Client: The target is a bacterial nucleotidyltransferase domain-containing protein: MSAVSTTQLASRPAEVVREVARLAKEIFGQDVEVLWFGSWPRERARPHSDLDVAISAGRPIPPDKMGLLRDAVGEVPTLYEVDLVDLHAVGDRLKTEILRHGVRL

The starting nanobody, numbered sequentially along its chain, is: QVQLQESGGGLVQPGGSLRLSCTASESSYSVSIMGWYRQISGKERELVARINLNVNYIDYSDSVKGRFTITRDNTKNTVYLQMNSLKRGDTAVYYCNALVLNDYELLEIWGQGTQVTVSS

The two are predicted to dock like this:
Amino acid sequence: MSAVSTTQLASRPAEVVREVARLAKEIFGQDVEVLWFGSWPRERARPHSDLDVAISAGRPIPPDKMGLLRDAVGEVPTLYEVDLVDLHAVGDRLKTEILRHGVRL
Amino acid sequence: QVQLQESGGGLVQPGGSLRLSCTASESSYSVSIMGWYRQISGKERELVARINLNVNYIDYSDSVKGRFTITRDNTKNTVYLQMNSLKRGDTAVYYCNALVLNDYELLEIWGQGTQVTVSS
Repeated sequence: MSAVSTTQLASRPAEVVREVARLAKEIFGQDVEVLWFGSWPRERARPHSDLDVAISAGRPIPPDKMGLLRDAVGEVPTLYEVDLVDLHAVGDRLKTEILRHGVRL
Repeated sequence: QVQLQESGGGLVQPGGSLRLSCTASESSYSVSIMGWYRQISGKERELVARINLNVNYIDYSDSVKGRFTITRDNTKNTVYLQMNSLKRGDTAVYYCNALVLNDYELLEIWGQGTQVTVSS
């Protein structure tokens, strides 16, 4: 066996973002991509760090549709703050960070 | 449980080539990101090459750009690092790294490491 170490980066945060991803696919369709980015996948999270989730629908998502997702996510029973972004509506620097470090849900 | 199987290291002359391989075992986890880091003796582990498998975004350290190429086998959780024009400064232990996810947790996995030695 070749593994030297295995580190759990997140457990409850992973459950929350998977639920967010399920909601996103209900609203936008099963073929959208949902990416978990930010401090947790980068091993820089503190216990209460926000959960950063990007949605990729291939083109910018209309604000009213994104609002539906924000409302649905607001009903998820969690203490974590969930920040939602549209991959196709963010600036180049953030888009690069999401593509470089984002984990598909 | 996910495990990484590394291969391909060894001894090579300056200017030579080696190809590293890393396969993540099949499991209930999806493999999102794979790549290599290296540890030059006396220094901290540093990024060499990394691929986000979900979006095919590739990142190289400046010291290896143009000489090393990371590729993937689209049918498996396997990545390859083709190392060309090797220099004595590339001598290091090369570690495969993977970021994996299931419904319940996010894990980071490190391989055992493989020695690459560039020496005449």

Where do they meet?

Consultant: The nanobody's CDR2 lies against the target's Leu99 to Arg104. CDR3 pairs with the target's N-terminal strand and reaches Arg18, Trp36 and Pro41. All structures and outcomes here are computed, with no measured affinities behind them. Each mutant is compared with the reference, the best design so far.

Client: What does asparagine 54 to serine do in CDR2?

Consultant: It is predicted to improve binding and becomes the reference. Asn54 simply rests against the target's Arg104. The smaller serine keeps that contact and adds hydrogen bonding involving both residues' backbones, which may explain the gain.

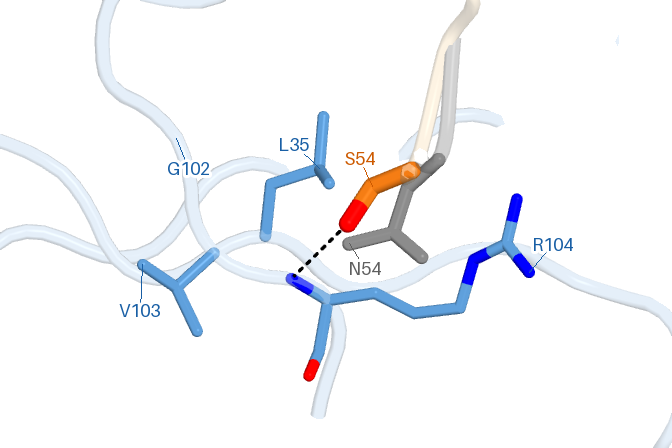
Asparagine 54 to serine near Gly102, Val103 and Arg104, with the old side chain gray, the new one orange and target residues blue. Each close-up shows one of several predicted models, with close polar atoms joined by dashes; the description keeps to bonds found in a majority of the models.

Client: And valine 55 to isoleucine, with leucine 101 to glycine in CDR3?

Consultant: Predicted affinity decreases. Val55 touches the target's Leu35 and Leu99, while isoleucine keeps only Leu99. Glycine gives up Leu101's packing against the target's Arg18 and Val103. Either loss could be responsible.

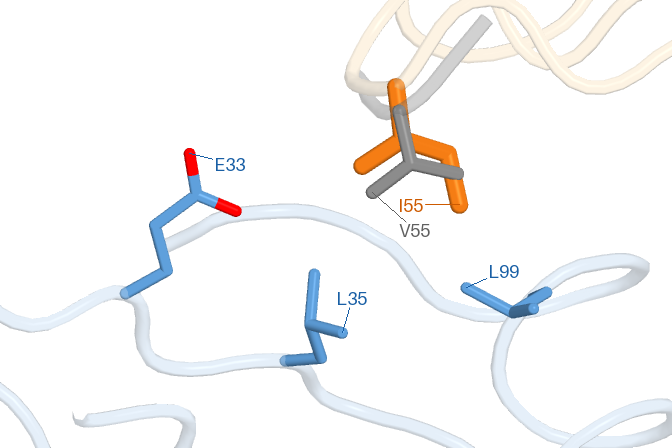
Valine 55 to isoleucine, with the target's Glu33, Leu35 and Leu99.

Client: What about serine 30 to arginine in CDR1?

Consultant: Predicted binding is about the same, so Ser30 stays. Serine has no lasting target contact. Arginine lies against the target's Arg104 and hydrogen-bonds to its backbone, but the neighboring positive charges may cancel that benefit.

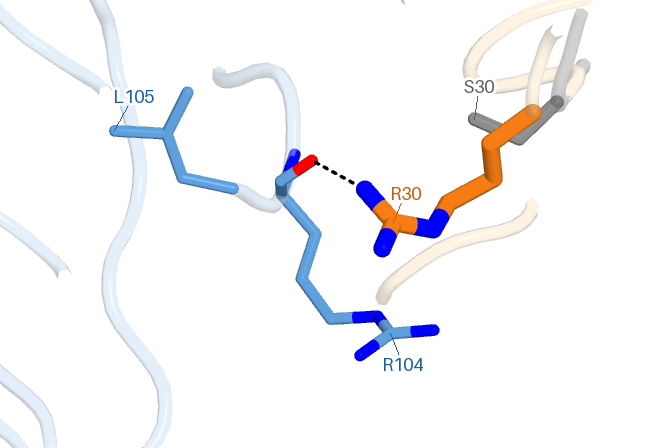
Serine 30 to arginine, beside the target's Arg104 and Leu105.

Client: How does tyrosine 57 to leucine fare in CDR2?

Consultant: It is inferior by the score. Both side chains touch the target's Leu99 and Arg100, but the binder's Ser54 loses a hydrogen bond and Val55 loses the target's Leu35. The broad ring may help position the loop.

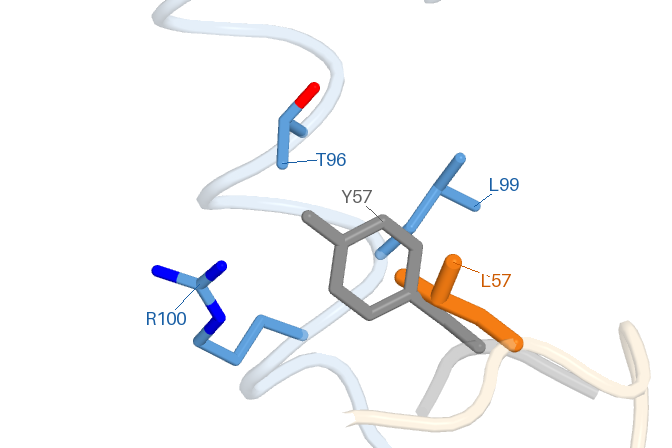
Tyrosine 57 to leucine, near the target's Thr96, Leu99 and Arg100.

Client: Suppose tyrosine 57 goes to arginine and aspartate 103, in CDR3, to asparagine?

Consultant: That mutant is predicted to bind far more weakly. Arg57 keeps tyrosine's partners but brings positive charge beside the target's Arg100. Neutral Asn103 forfeits aspartate's salt bridge with the target's Arg18. Both plausibly hurt, though their shares cannot be separated.

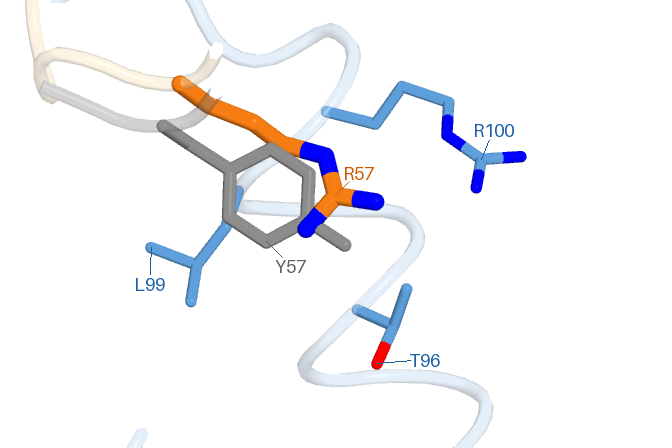
Tyrosine 57 to arginine, with the target's Thr96, Leu99 and Arg100.

Client: What happens with tyrosine 104 to phenylalanine in CDR3?

Consultant: Predicted affinity hardly moves, and tyrosine stays. Either ring only grazes the target around Ala14 and Glu15, so the hydroxyl seems to contribute little.

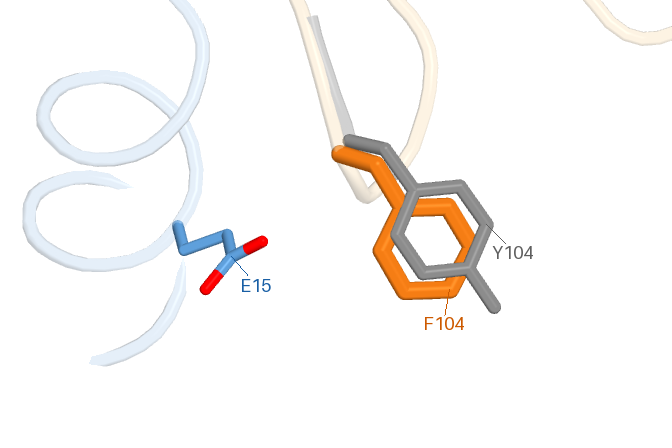
Tyrosine 104 to phenylalanine, near the target's Glu15.

Client: And leucine 101 to isoleucine with glutamate 108 to asparagine, both in CDR3?

Consultant: The pair is computed to be favorable, and both join Ser54 in the reference. Ile101 keeps the target's Val103 and trades Arg18 for Trp36, a more hydrophobic partner. Asn108 retains the backbone pairing with the target's Thr7 and replaces a like-charge encounter with Glu43 by a hydrogen bond. Neither mutation can be credited alone.

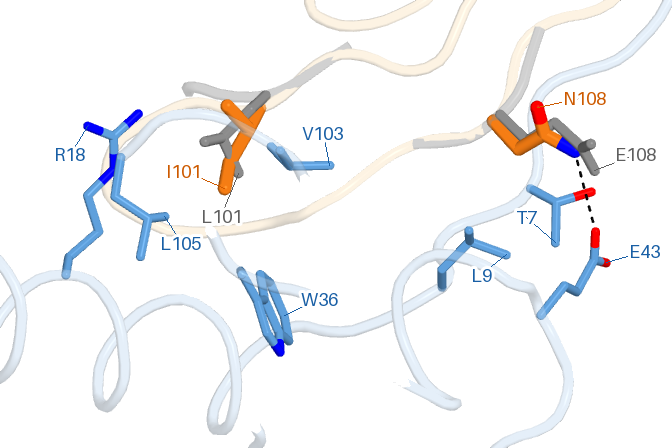
Glutamate 108 to asparagine and leucine 101 to isoleucine, with the target's Thr7, Trp36, Glu43 and Val103.

Client: What of leucine 99 to asparagine in CDR3?

Consultant: It is predicted to impair binding. The binder's Leu99 sits against the target's Pro41 and Val103. Asparagine offers a hydrogen bond to Pro41's backbone instead, apparently a poor trade for nonpolar packing. The binder's Asn108 also loses its bond to Glu43.

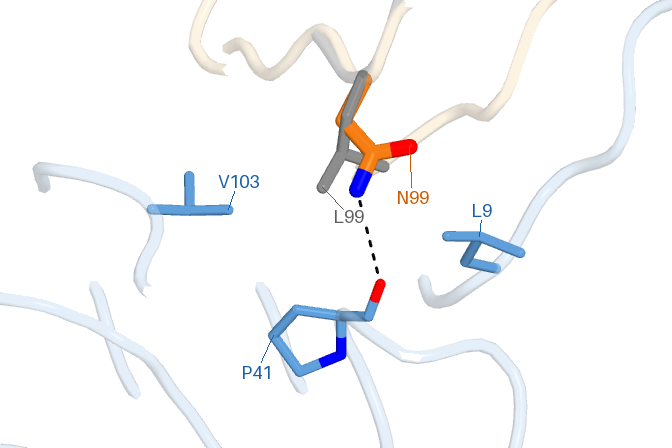
Leucine 99 to asparagine, near the target's Leu9, Pro41 and Val103.

Client: How about valine 55 to threonine?

Consultant: This mutant is predicted to bind more tightly and becomes the reference. Threonine has valine's shape and still touches the target's Leu35 and Leu99, while its hydroxyl can bond to that Leu99's backbone. Nearby, the binder's Arg50 and Asn52 gain hydrogen bonds and Tyr57 reaches the target's Thr96, suggesting a better-seated loop.

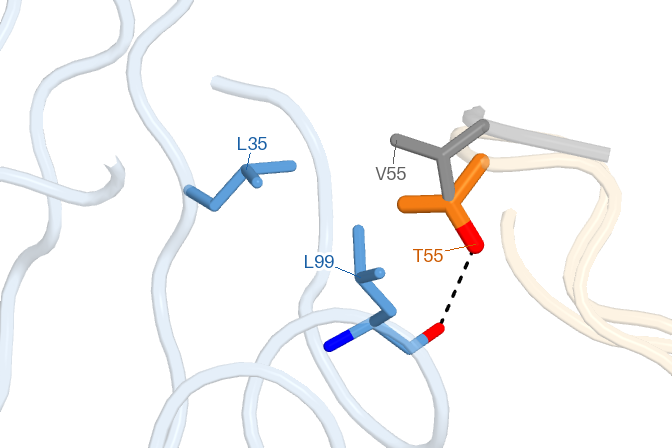
Valine 55 to threonine, with the target's Leu35 and Leu99.

Client: What does asparagine 102 to phenylalanine do in CDR3?

Consultant: It is computed to be unfavorable. The backbone of Asn102 hydrogen-bonds to the target's Arg18, whereas phenylalanine finds no stable partner. The binder's Glu105 also loses its bond to the target's Gln8, so the loop may shift.

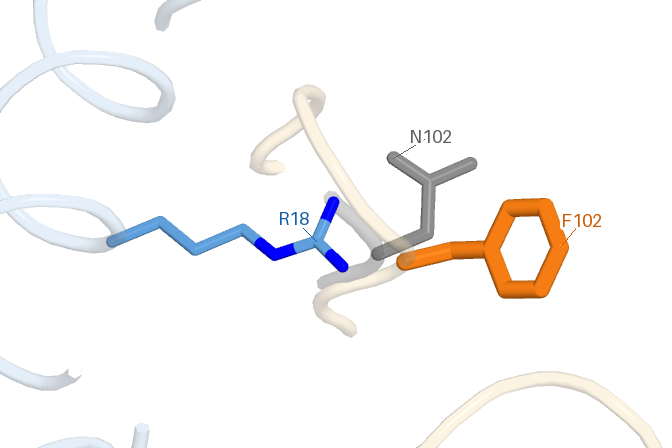
Asparagine 102 to phenylalanine, beside the target's Arg18.

Client: And threonine 55 to arginine with tyrosine 104 to arginine?

Consultant: Predicted affinity decreases. Arg55 gains a salt bridge with the target's Glu33 and a hydrogen bond to its Ser56, but gives up threonine's Leu35 contact and its bond to the target's Leu99. The binder's Arg104 remains as peripheral as tyrosine. The contacts point toward position 55, but the pairing leaves that uncertain.

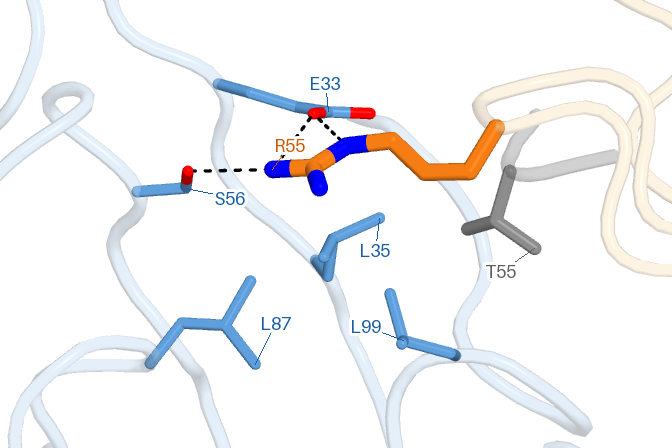
Threonine 55 to arginine, among the target's Glu33, Leu35, Ser56 and Leu99.

Client: What about asparagine 52 to glutamine in CDR2?

Consultant: It is far inferior by the score. Asn52 hydrogen-bonds to the target's backbone at Leu99, Arg100 and Gly102. Glutamine keeps only Gly102, and the binder's Ser54 loses its bonds to the target's Arg104. The extra methylene probably pushes the amide out of register.

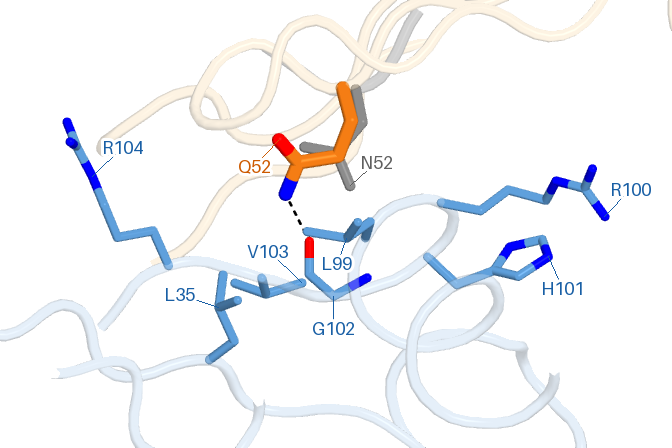
Asparagine 52 to glutamine, along the target's Leu99 to Arg104.

Client: How does isoleucine 101 to glutamate fare?

Consultant: It is predicted to impair binding severely. Glutamate still touches the target's Val103 and forms a salt bridge with Arg18, but loses Trp36. The ion pair probably cannot repay the cost of putting a charge in this hydrophobic patch.

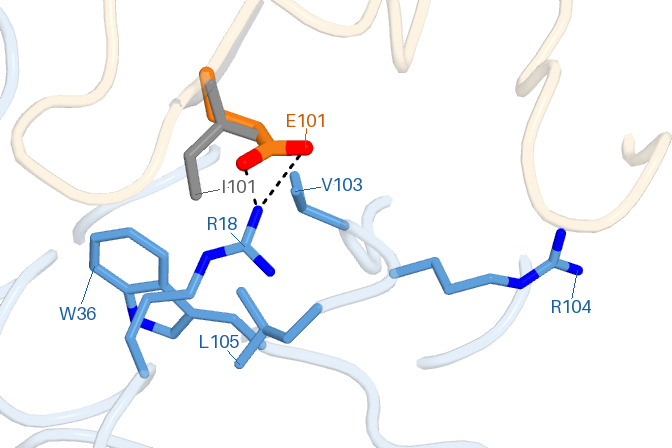
Isoleucine 101 to glutamate, with the target's Arg18, Trp36 and Val103.

Client: And asparagine 108 to phenylalanine?

Consultant: The mutant is predicted to bind more weakly. The ring reaches the target's Pro41, Arg42 and Glu43, but asparagine's bonds to Thr7 and Glu43 disappear. So does the backbone pairing of the binder's Leu106 with the target's Leu9, suggesting that the bulk pries the strands apart.

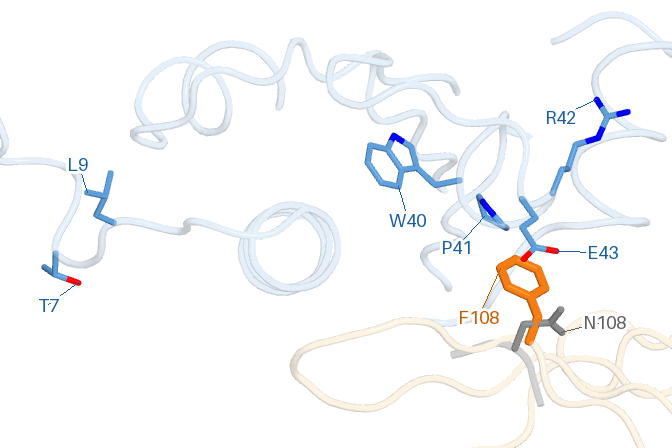
Asparagine 108 to phenylalanine, near the target's Thr7, Leu9, Pro41 and Glu43.

Client: Suppose leucine 99 goes to glycine and tyrosine 104 to phenylalanine?

Consultant: That is computed to be unfavorable. Glycine abandons the target's Pro41 and Val103, while Phe104 skims the surface as tyrosine does. Since the phenylalanine alone makes little difference in an earlier reference, the missing leucine is the likelier cause.

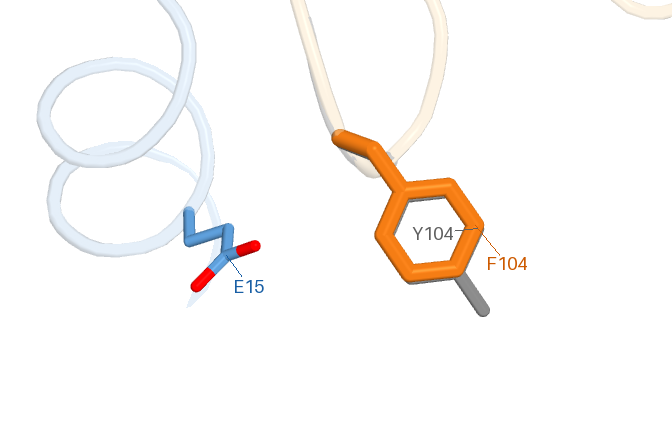
Tyrosine 104 to phenylalanine, beside the target's Glu15.

Client: What does serine 54 to glutamate do?

Consultant: Predicted affinity falls. Glutamate gains a salt bridge with the target's Arg104 but loses serine's hydrogen bond to that residue's backbone, and the binder's Arg50 loses its bond to the target's His101. The charge pairing apparently does not compensate.

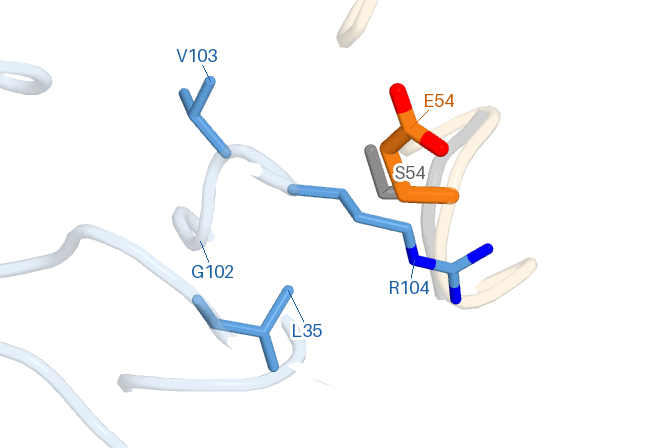
Serine 54 to glutamate, near the target's Leu35, Val103 and Arg104.

Client: And serine 54 to tyrosine?

Consultant: It is about level by the score, so serine stays. Tyrosine loses the hydrogen bonds to the target's Arg104 but spreads across Glu33, Leu35 and Arg104. The wider packing may offset the lost bonds.

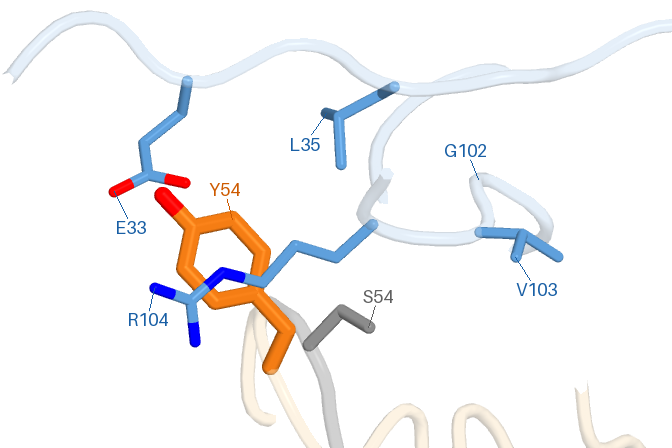
Serine 54 to tyrosine, with the target's Glu33, Leu35 and Arg104.

Client: Which design is best overall?

Consultant: The one carrying Ser54, Thr55, Ile101 and Asn108. It is far superior to the start by the score, and its interface is predicted with confidence. Its sequence is: QVQLQESGGGLVQPGGSLRLSCTASESSYSVSIMGWYRQISGKERELVARINLSTNYIDYSDSVKGRFTITRDNTKNTVYLQMNSLKRGDTAVYYCNALVINDYELLNIWGQGTQVTVSS

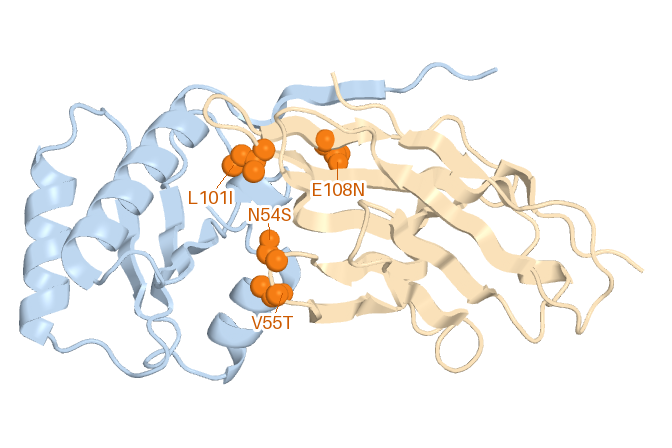
The final complex, with the target pale blue, the binder pale orange and side chains that differ from the start as orange spheres.

Client: So what does this target want from a binder?

Consultant: In CDR2, the predictions favor short polar side chains that reach the target's backbone from Leu99 to Arg104: above all Asn52, with Thr55 and Ser54, although tyrosine is tolerated at 54. Beside them, the binder's Tyr57 and Asp59 meet the target's Arg100 with a ring and a negative charge.

In CDR3, they favor branched hydrophobic residues at 99 and 101, covering the target's Trp36, Pro41 and Val103. The binder's Asn102 and Asp103 engage Arg18, while Leu106, a small neutral Asn108 and the framework's Trp110 pair with the target's N-terminal strand.

They disfavor lengthening residue 52, placing glycine or polar groups in the hydrophobic patch, and adding bulky rings at 102 or 108. A new salt bridge appears to be poor compensation for lost packing or a lost backbone hydrogen bond.